Student: The target is Cystatin-A-like isoform X1 from Cyprinidae: MSIPGGWSHIKLFDPEVKKICLELRPEMEKKIGTDFKIFIPVVYSYQVVAGTNYMFKVLVDADGDGECVHALIFQALPCYGGELIVKEIQCHKSVDDPLIPLEHLQK

The starting design is a 72-residue minibinder: GAEEEEMRRFAERLERLLRSSSPEVQAAVAEAVLEDERFQRALREFAGTPAGEALGRLRRLLERYREEAARQ

Here is the predicted structure of the unmutated complex.
């Protein structure tokens, strides 16, 4: 089921979406300027557009209370090559911070 | 050595974090880590050491979380 704004409910990763998330690790690290200590995809939400938007929650540090990043990704339709774009990354999220779509403009 | 100590700390810290996490986070991390070849290799590599004991405890906890998620 979708949440307001056309985003799905929070989902556990399936193999196909996990592969997308894992392949984007280097680009995510480059965009924020640091190497993650760990990279564990936790949950995601998606939104069907002309292609697919994903919001990923990824655990990147298990020390202390832990740290996650929330990443917004766009995947183009297969007929346009299925290109993947990292649109935004929110750092310093807790494991329990809600995965909030970018229309709320949080950073 | 230093690798063993880092692995032990990682296992213990991840366990501590997961025990205070929501069921959804627990299930997601359990699936990701139990299926990770690096985790399985670490269990074998550090067997019989303090890191191996910490990894073993973590594995059993993750297995419980995966079982709990499957009952839903």
């Amino acid at each position: 089921m979708s949440i307001p704004g056309g985003w799905s409910h929070i989902k556990l990763f399936d193999p196909e979406v996990k592969k997308i998330c894992l392949e984007l690790r280097p680009e995510m690290e480059k965009k924020i300027g640091t190497d993650f200590k760990i990279f564990i995809p936790v949950v995601y939400s998606y939104q069907v557009v002309a292609g697919t938007n994903y919001m990923f929650k990824v655990l990147v540090d298990a020390d202390g209370d832990g740290e996650c990043v929330h990443a917004l990704i766009f995947q183009a339709l297969p007929c346009y090559g299925g290109e993947l774009i990292v649109k935004e990354i929110q750092c310093h999220k807790s494991v329990d911070d809600p995965l909030i779509p970018l229309e709320h403009l949080q950073k | 050595g230093a690798e063993e100590e880092e692995m032990r700390r990682f296992a213990e810290r991840l366990e501590r974090l997961l025990r205070s996490s929501s069921p959804e986070v627990q299930a997601a991390v359990a699936e990701a880590v139990l299926e990770d070849e690096r985790f399985q290799r670490a269990l074998r590599e550090f067997a019989g050491t303090p890191a191996g004991e910490a990894l073993g405890r973590l594995r059993r906890l993750l297995e419980r979380y995966r079982e709990e998620a499957a009952r839903q």

Where do they meet?

Tutor: On target strands bearing hydrophobic I38, I40, V42 and L59, beside an acidic loop containing D61 and D63. In the binder's first helix, F10 rests on target I38, L14 and L17 lie against that loop, and R13 forms a salt bridge with target D63. The second helix covers target I40, V42 and V95. Every structure and outcome here is a prediction, with no affinity measurement behind it.

Student: With that design as the template, what comes of R to E at position 13 and L to I at position 17?

Tutor: Predicted binding is greatly reduced, and no reliable pose emerges. Glutamate would put a negative charge beside target D63, where arginine supplies a positive one. Isoleucine branches nearer the backbone than leucine and may fit less well against target L59, A62, D65 and G66.

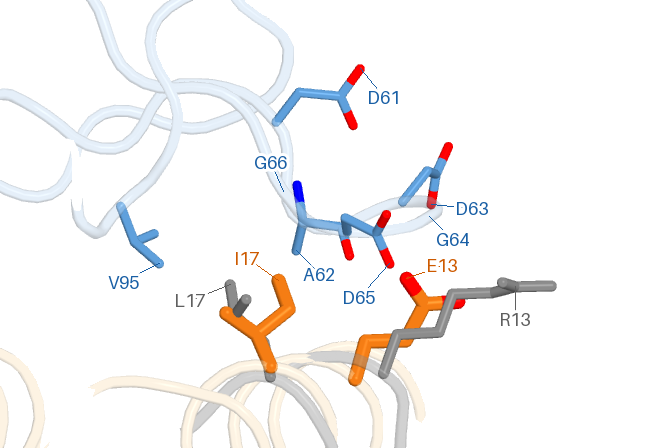
L to I at position 17 and R to E at position 13 near target A62, D63 and D65, with old side chains gray, new ones orange and target residues blue. In every panel, a dashed line is a polar contact in that particular model; the text counts only contacts that most of the models share.

Student: What about V to I at position 25 with A to L at position 32?

Tutor: That is far inferior by the score. In the template, V25 sits on target V95, while A32 grazes target K18, I40 and P41. Larger side chains might crowd the second helix, but the variant's placement is too uncertain to tell.

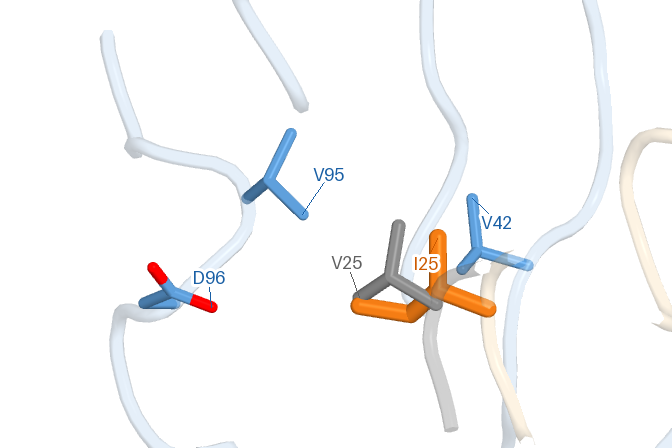
V to I at position 25, near target V42, V95 and D96.

Student: And S to D at position 21 with V to M at position 29?

Tutor: It is expected to be a much weaker binder, with no dependable pose. Binder S21, in a loop, brushes target V95, so aspartate could be repelled by neighboring target D96. Methionine may be too long where binder V29 meets target V42.

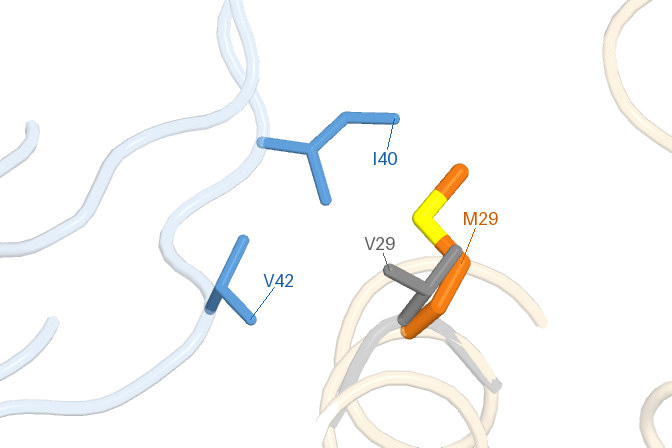
V to M at position 29, laid onto the template's pose near target I40 and V42.

Student: How do S to H at position 21 and E to Q at position 24 fare?

Tutor: Predicted binding is sharply reduced. Binder S21 hardly reaches the target, E24 has no lasting contact, and the new arrangement is uncertain, so the contacts leave this unexplained.

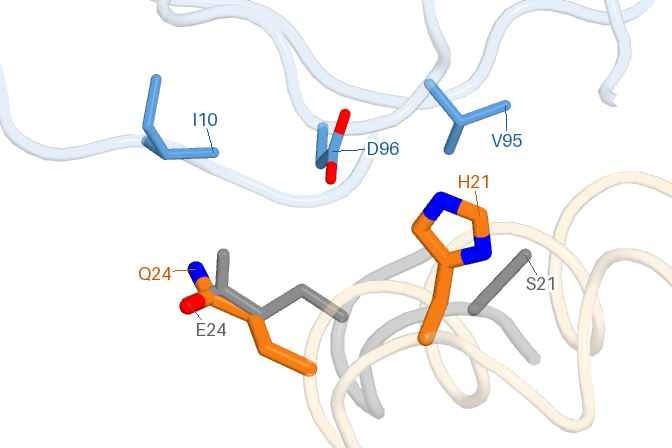
S to H at position 21 and E to Q at position 24, near target I10, V95 and D96.

Student: What of R to K at position 13 with A to V at position 32?

Tutor: This trial is inferior by the score and yields no trustworthy pose. Lysine keeps the charge but lacks arginine's broad hydrogen-bonding tip, which may matter for pairing with target D63. Valine adds bulk near target I40 and generally suits helices less than alanine does.

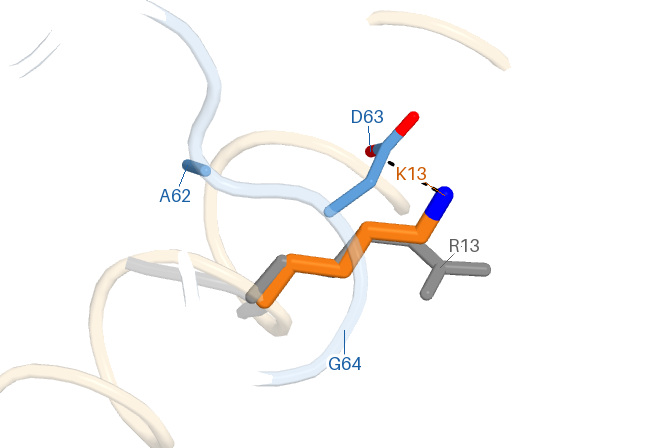
R to K at position 13, near target A62, D63 and G64.

Student: And E to R at position 6 with D to S at position 36?

Tutor: Predicted binding is greatly improved, and this becomes the template. Neither old residue has a steady target partner. Now R6, in the first helix, forms a salt bridge with target D61 and hydrogen bonds to its backbone, while the binder's loop residue S36 rests on target I40. Shedding two negative charges plausibly suits this acidic site.

The binder also shifts. M7 reaches target I38 and F10 gains target L59 and D61, while R13 leaves target D63 and L17 leaves target L59. Neither change can be credited alone.

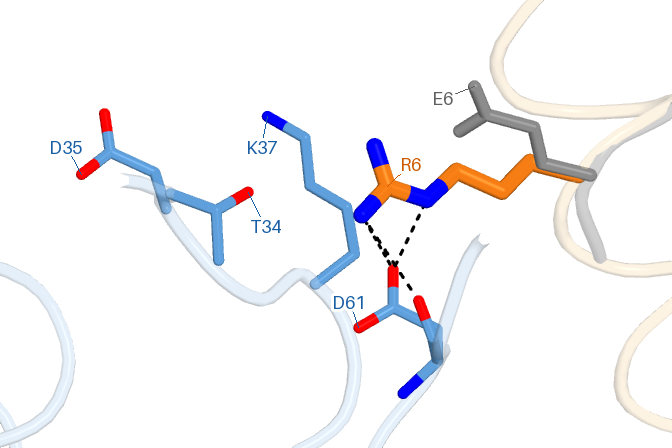
E to R at position 6, with the old binder laid onto the new pose near target D35, K37 and D61.

Student: From there, what about R to Y at position 6 and L to Y at position 17?

Tutor: The pair is far inferior by the score. Binder Y6 touches target K37, I38 and D61 and hydrogen bonds to D61, but being neutral it loses the salt bridge. Where L17 lies against target E67, Y17 only skims target D65. Binder M7, S21 and A32 lose contacts too.

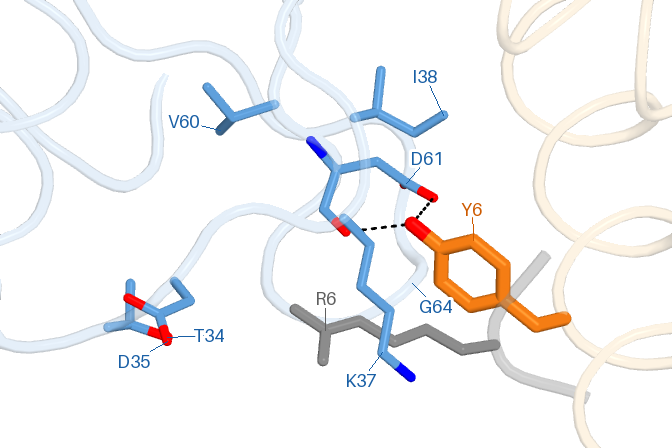
R to Y at position 6, near target K37, I38 and D61.

Student: How about L to R at position 17 with A to Q at position 28?

Tutor: This is expected to be a stronger binder, and both changes enter the template. R17 keeps leucine's contact with target E67, adds a salt bridge to it, and reaches target S94 and V95. Q28 settles against target L12 and V43, which alanine scarcely reaches. Both extra length and complementary charge may help. Meanwhile, binder R13 trades a salt bridge with target E67 for a hydrogen bond to the backbone of target G66.

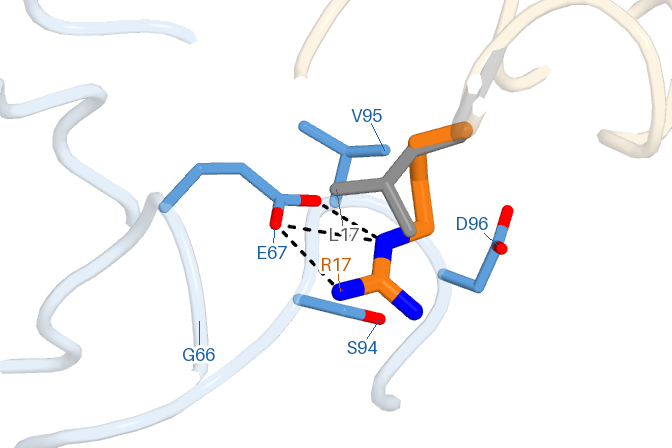
L to R at position 17, near target E67, S94 and V95.

Student: What follows from R to H at position 6 and R to Y at position 13?

Tutor: Predicted binding is greatly reduced, and the binder cannot be placed reliably. Histidine is shorter than arginine and mostly neutral, so probably a poorer partner for target D61. Tyrosine is unlikely to reproduce the hydrogen bonds from R13 to the target backbone at A62, G64 and G66.

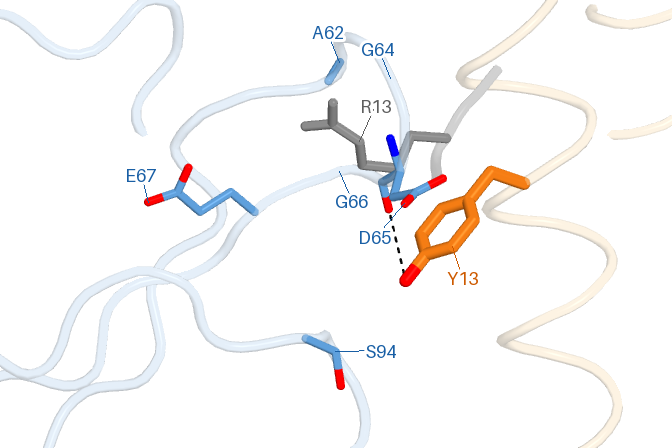
R to Y at position 13, near target A62, G64 and G66.

Student: And F to W at position 10 with V to A at position 29?

Tutor: That is expected to be a far weaker binder. The template's F10 nestles among target I38, L59, V60 and D61, and its V29 now meets target V95. Tryptophan may be too large and alanine too small, though there is no firm pose to confirm either.

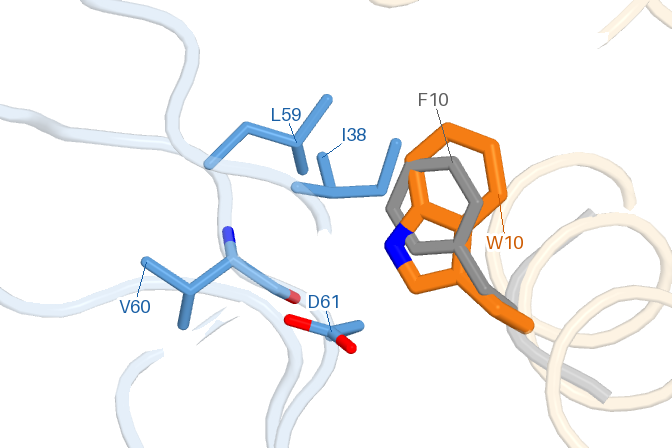
F to W at position 10, laid onto the template's pose near target I38, L59, V60 and D61.

Student: What about R to Q at position 13 and A to W at position 32?

Tutor: By the score it is far inferior, and its docking is uncertain. Glutamine can hydrogen bond, but lacks arginine's reach and charge for the target loop. Tryptophan may not fit where the binder's small A32 sits against target V42.

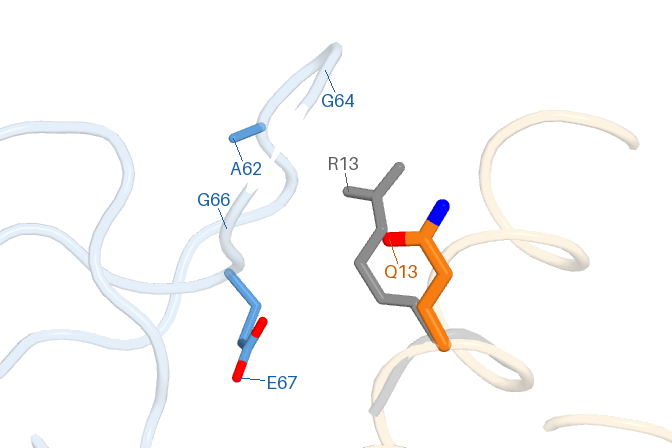
R to Q at position 13, laid onto the template's pose near target A62, G64 and G66.

Student: How do R to F at position 6 and V to F at position 25 do?

Tutor: Predicted binding is much reduced. Binder F25 adds target V42 and L59 to valine's contact with V95, but F6 loses the bonds to target D61 and merely brushes target K37. Binder R13 gains a salt bridge with target D63 while releasing the backbone at A62 and G64, and F10 loses target V60. The added hydrophobic contact apparently cannot offset these losses.

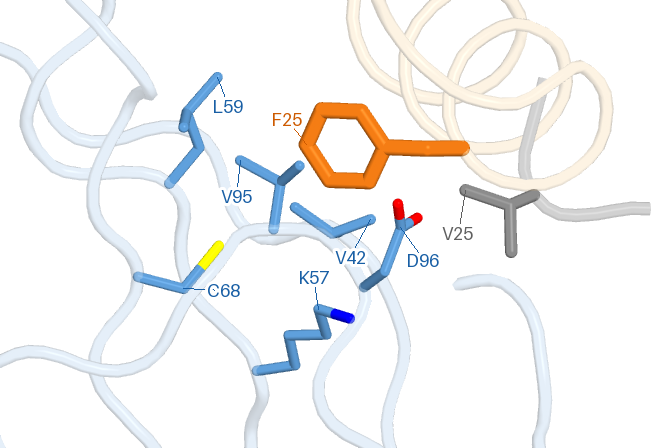
V to F at position 25, near target V42, L59 and V95.

Student: And L to I at position 14 with S to H at position 21?

Tutor: A much weaker binder is expected, without a settled pose. In the template, L14 lies on target L59 and S21 hydrogen bonds to target D96. Different branching could spoil the first contact, and a bulky ring the second.

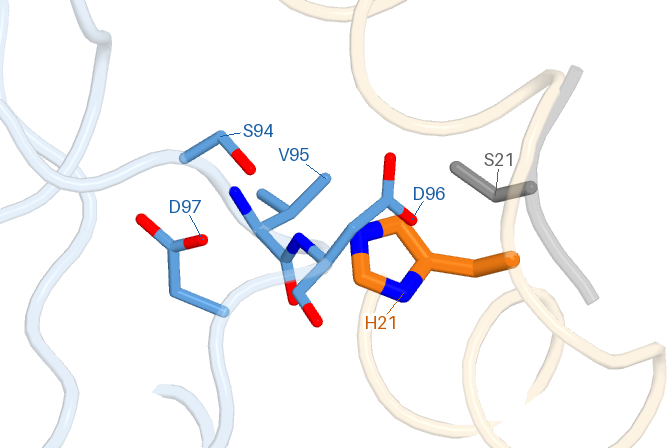
S to H at position 21, laid onto the template's pose near target V95 and D96.

Student: What of M to L at position 7 with V to Y at position 33?

Tutor: This trial is far inferior by the score. Leucine may not follow flexible methionine onto target I38, and tyrosine may lack room where valine lightly touches target I40 and L59. Without a credible pose, both ideas stay tentative.

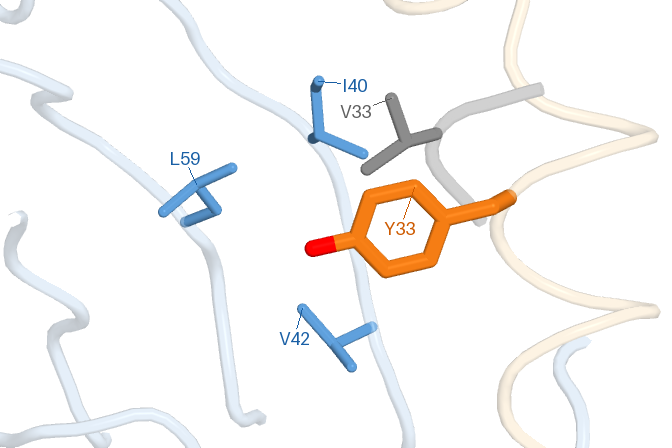
V to Y at position 33, near target I40, V42 and L59.

Student: What happens with R to E at position 17 and E to D at position 31?

Tutor: Predicted binding is reduced. Binder E17 still touches target E67 and S94, but loses the salt bridge and target V95. Binder R13 pairs with target E67 instead, giving up target G66, and R6 gains a backbone hydrogen bond at target D35. Position 31 only grazes target L12 either way, so charge reversal seems the likelier cause, though it is not isolated.

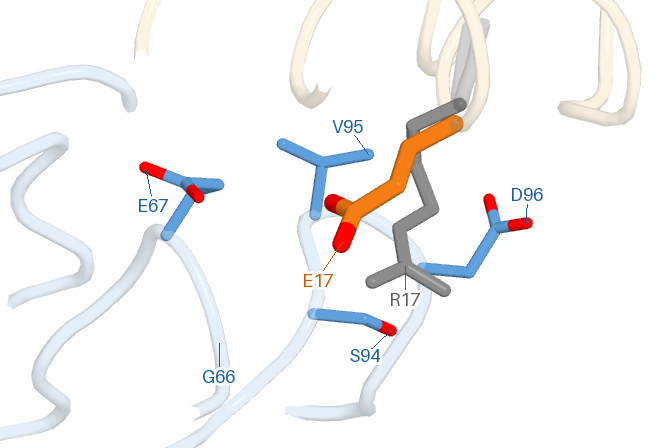
R to E at position 17, near target E67, S94 and V95.

Student: And F to V at position 10 with R to K at position 38?

Tutor: It is expected to be a far weaker binder. Valine keeps only target I38 from the patch that phenylalanine spans. In the third helix, R38 hydrogen bonds to the backbone of target K37, whereas K38 sits near the similarly charged target R25. Binder R13 also loses its bonds to target A62 and G66, and R17 its packing against target E67, suggesting wider loosening.

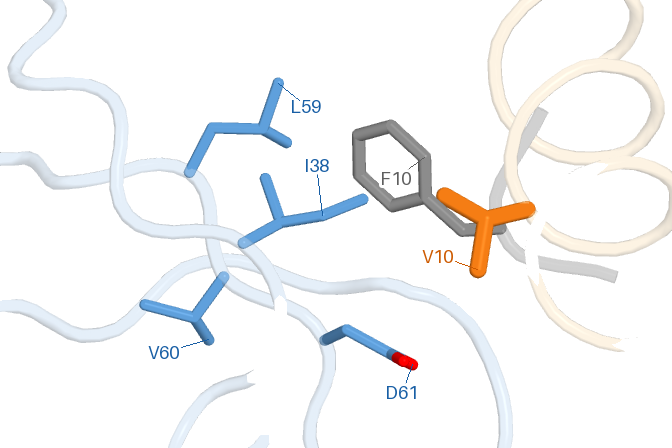
F to V at position 10, near target I38, L59, V60 and D61.

Student: Which design ranks highest overall?

Tutor: The one with E to R at position 6, L to R at position 17, A to Q at position 28 and D to S at position 36. It is far superior to the start by the score, with a confidently predicted interface: GAEEERMRRFAERLERRLRSSSPEVQAQVAEAVLESERFQRALREFAGTPAGEALGRLRRLLERYREEAARQ

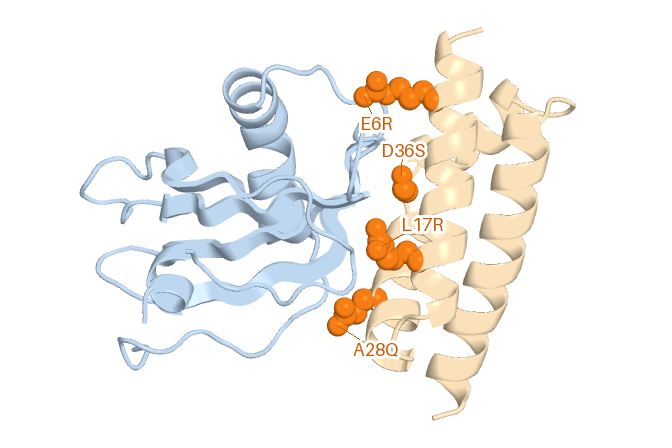
The whole final complex, with the target pale blue, the binder pale orange and side chains that differ from the start as orange spheres.

Student: So what does this target want from a binder?

Tutor: The predictions favor arginines along the first helix: R6 for target D61, R13 for the target backbone at A62, G64 and G66, and R17 for target E67. Beside them, the binder's aromatic F10 and hydrophobic M7 and L14 cover target I38 and L59. On the second helix, they favor compact V25, V29 and A32 against target V95 and V42, with the longer Q28 reaching target L12 and V43. Small serines at binder positions 21 and 36 meet target D96 and I40, and R38 bonds to the backbone of target K37.

Because the changes come in pairs, each individual preference is an inference. Together, the predictions argue against placing acids opposite the target's acids, replacing the arginines, resizing F10, or adding bulk at binder positions 21, 25, 29, 32 and 33.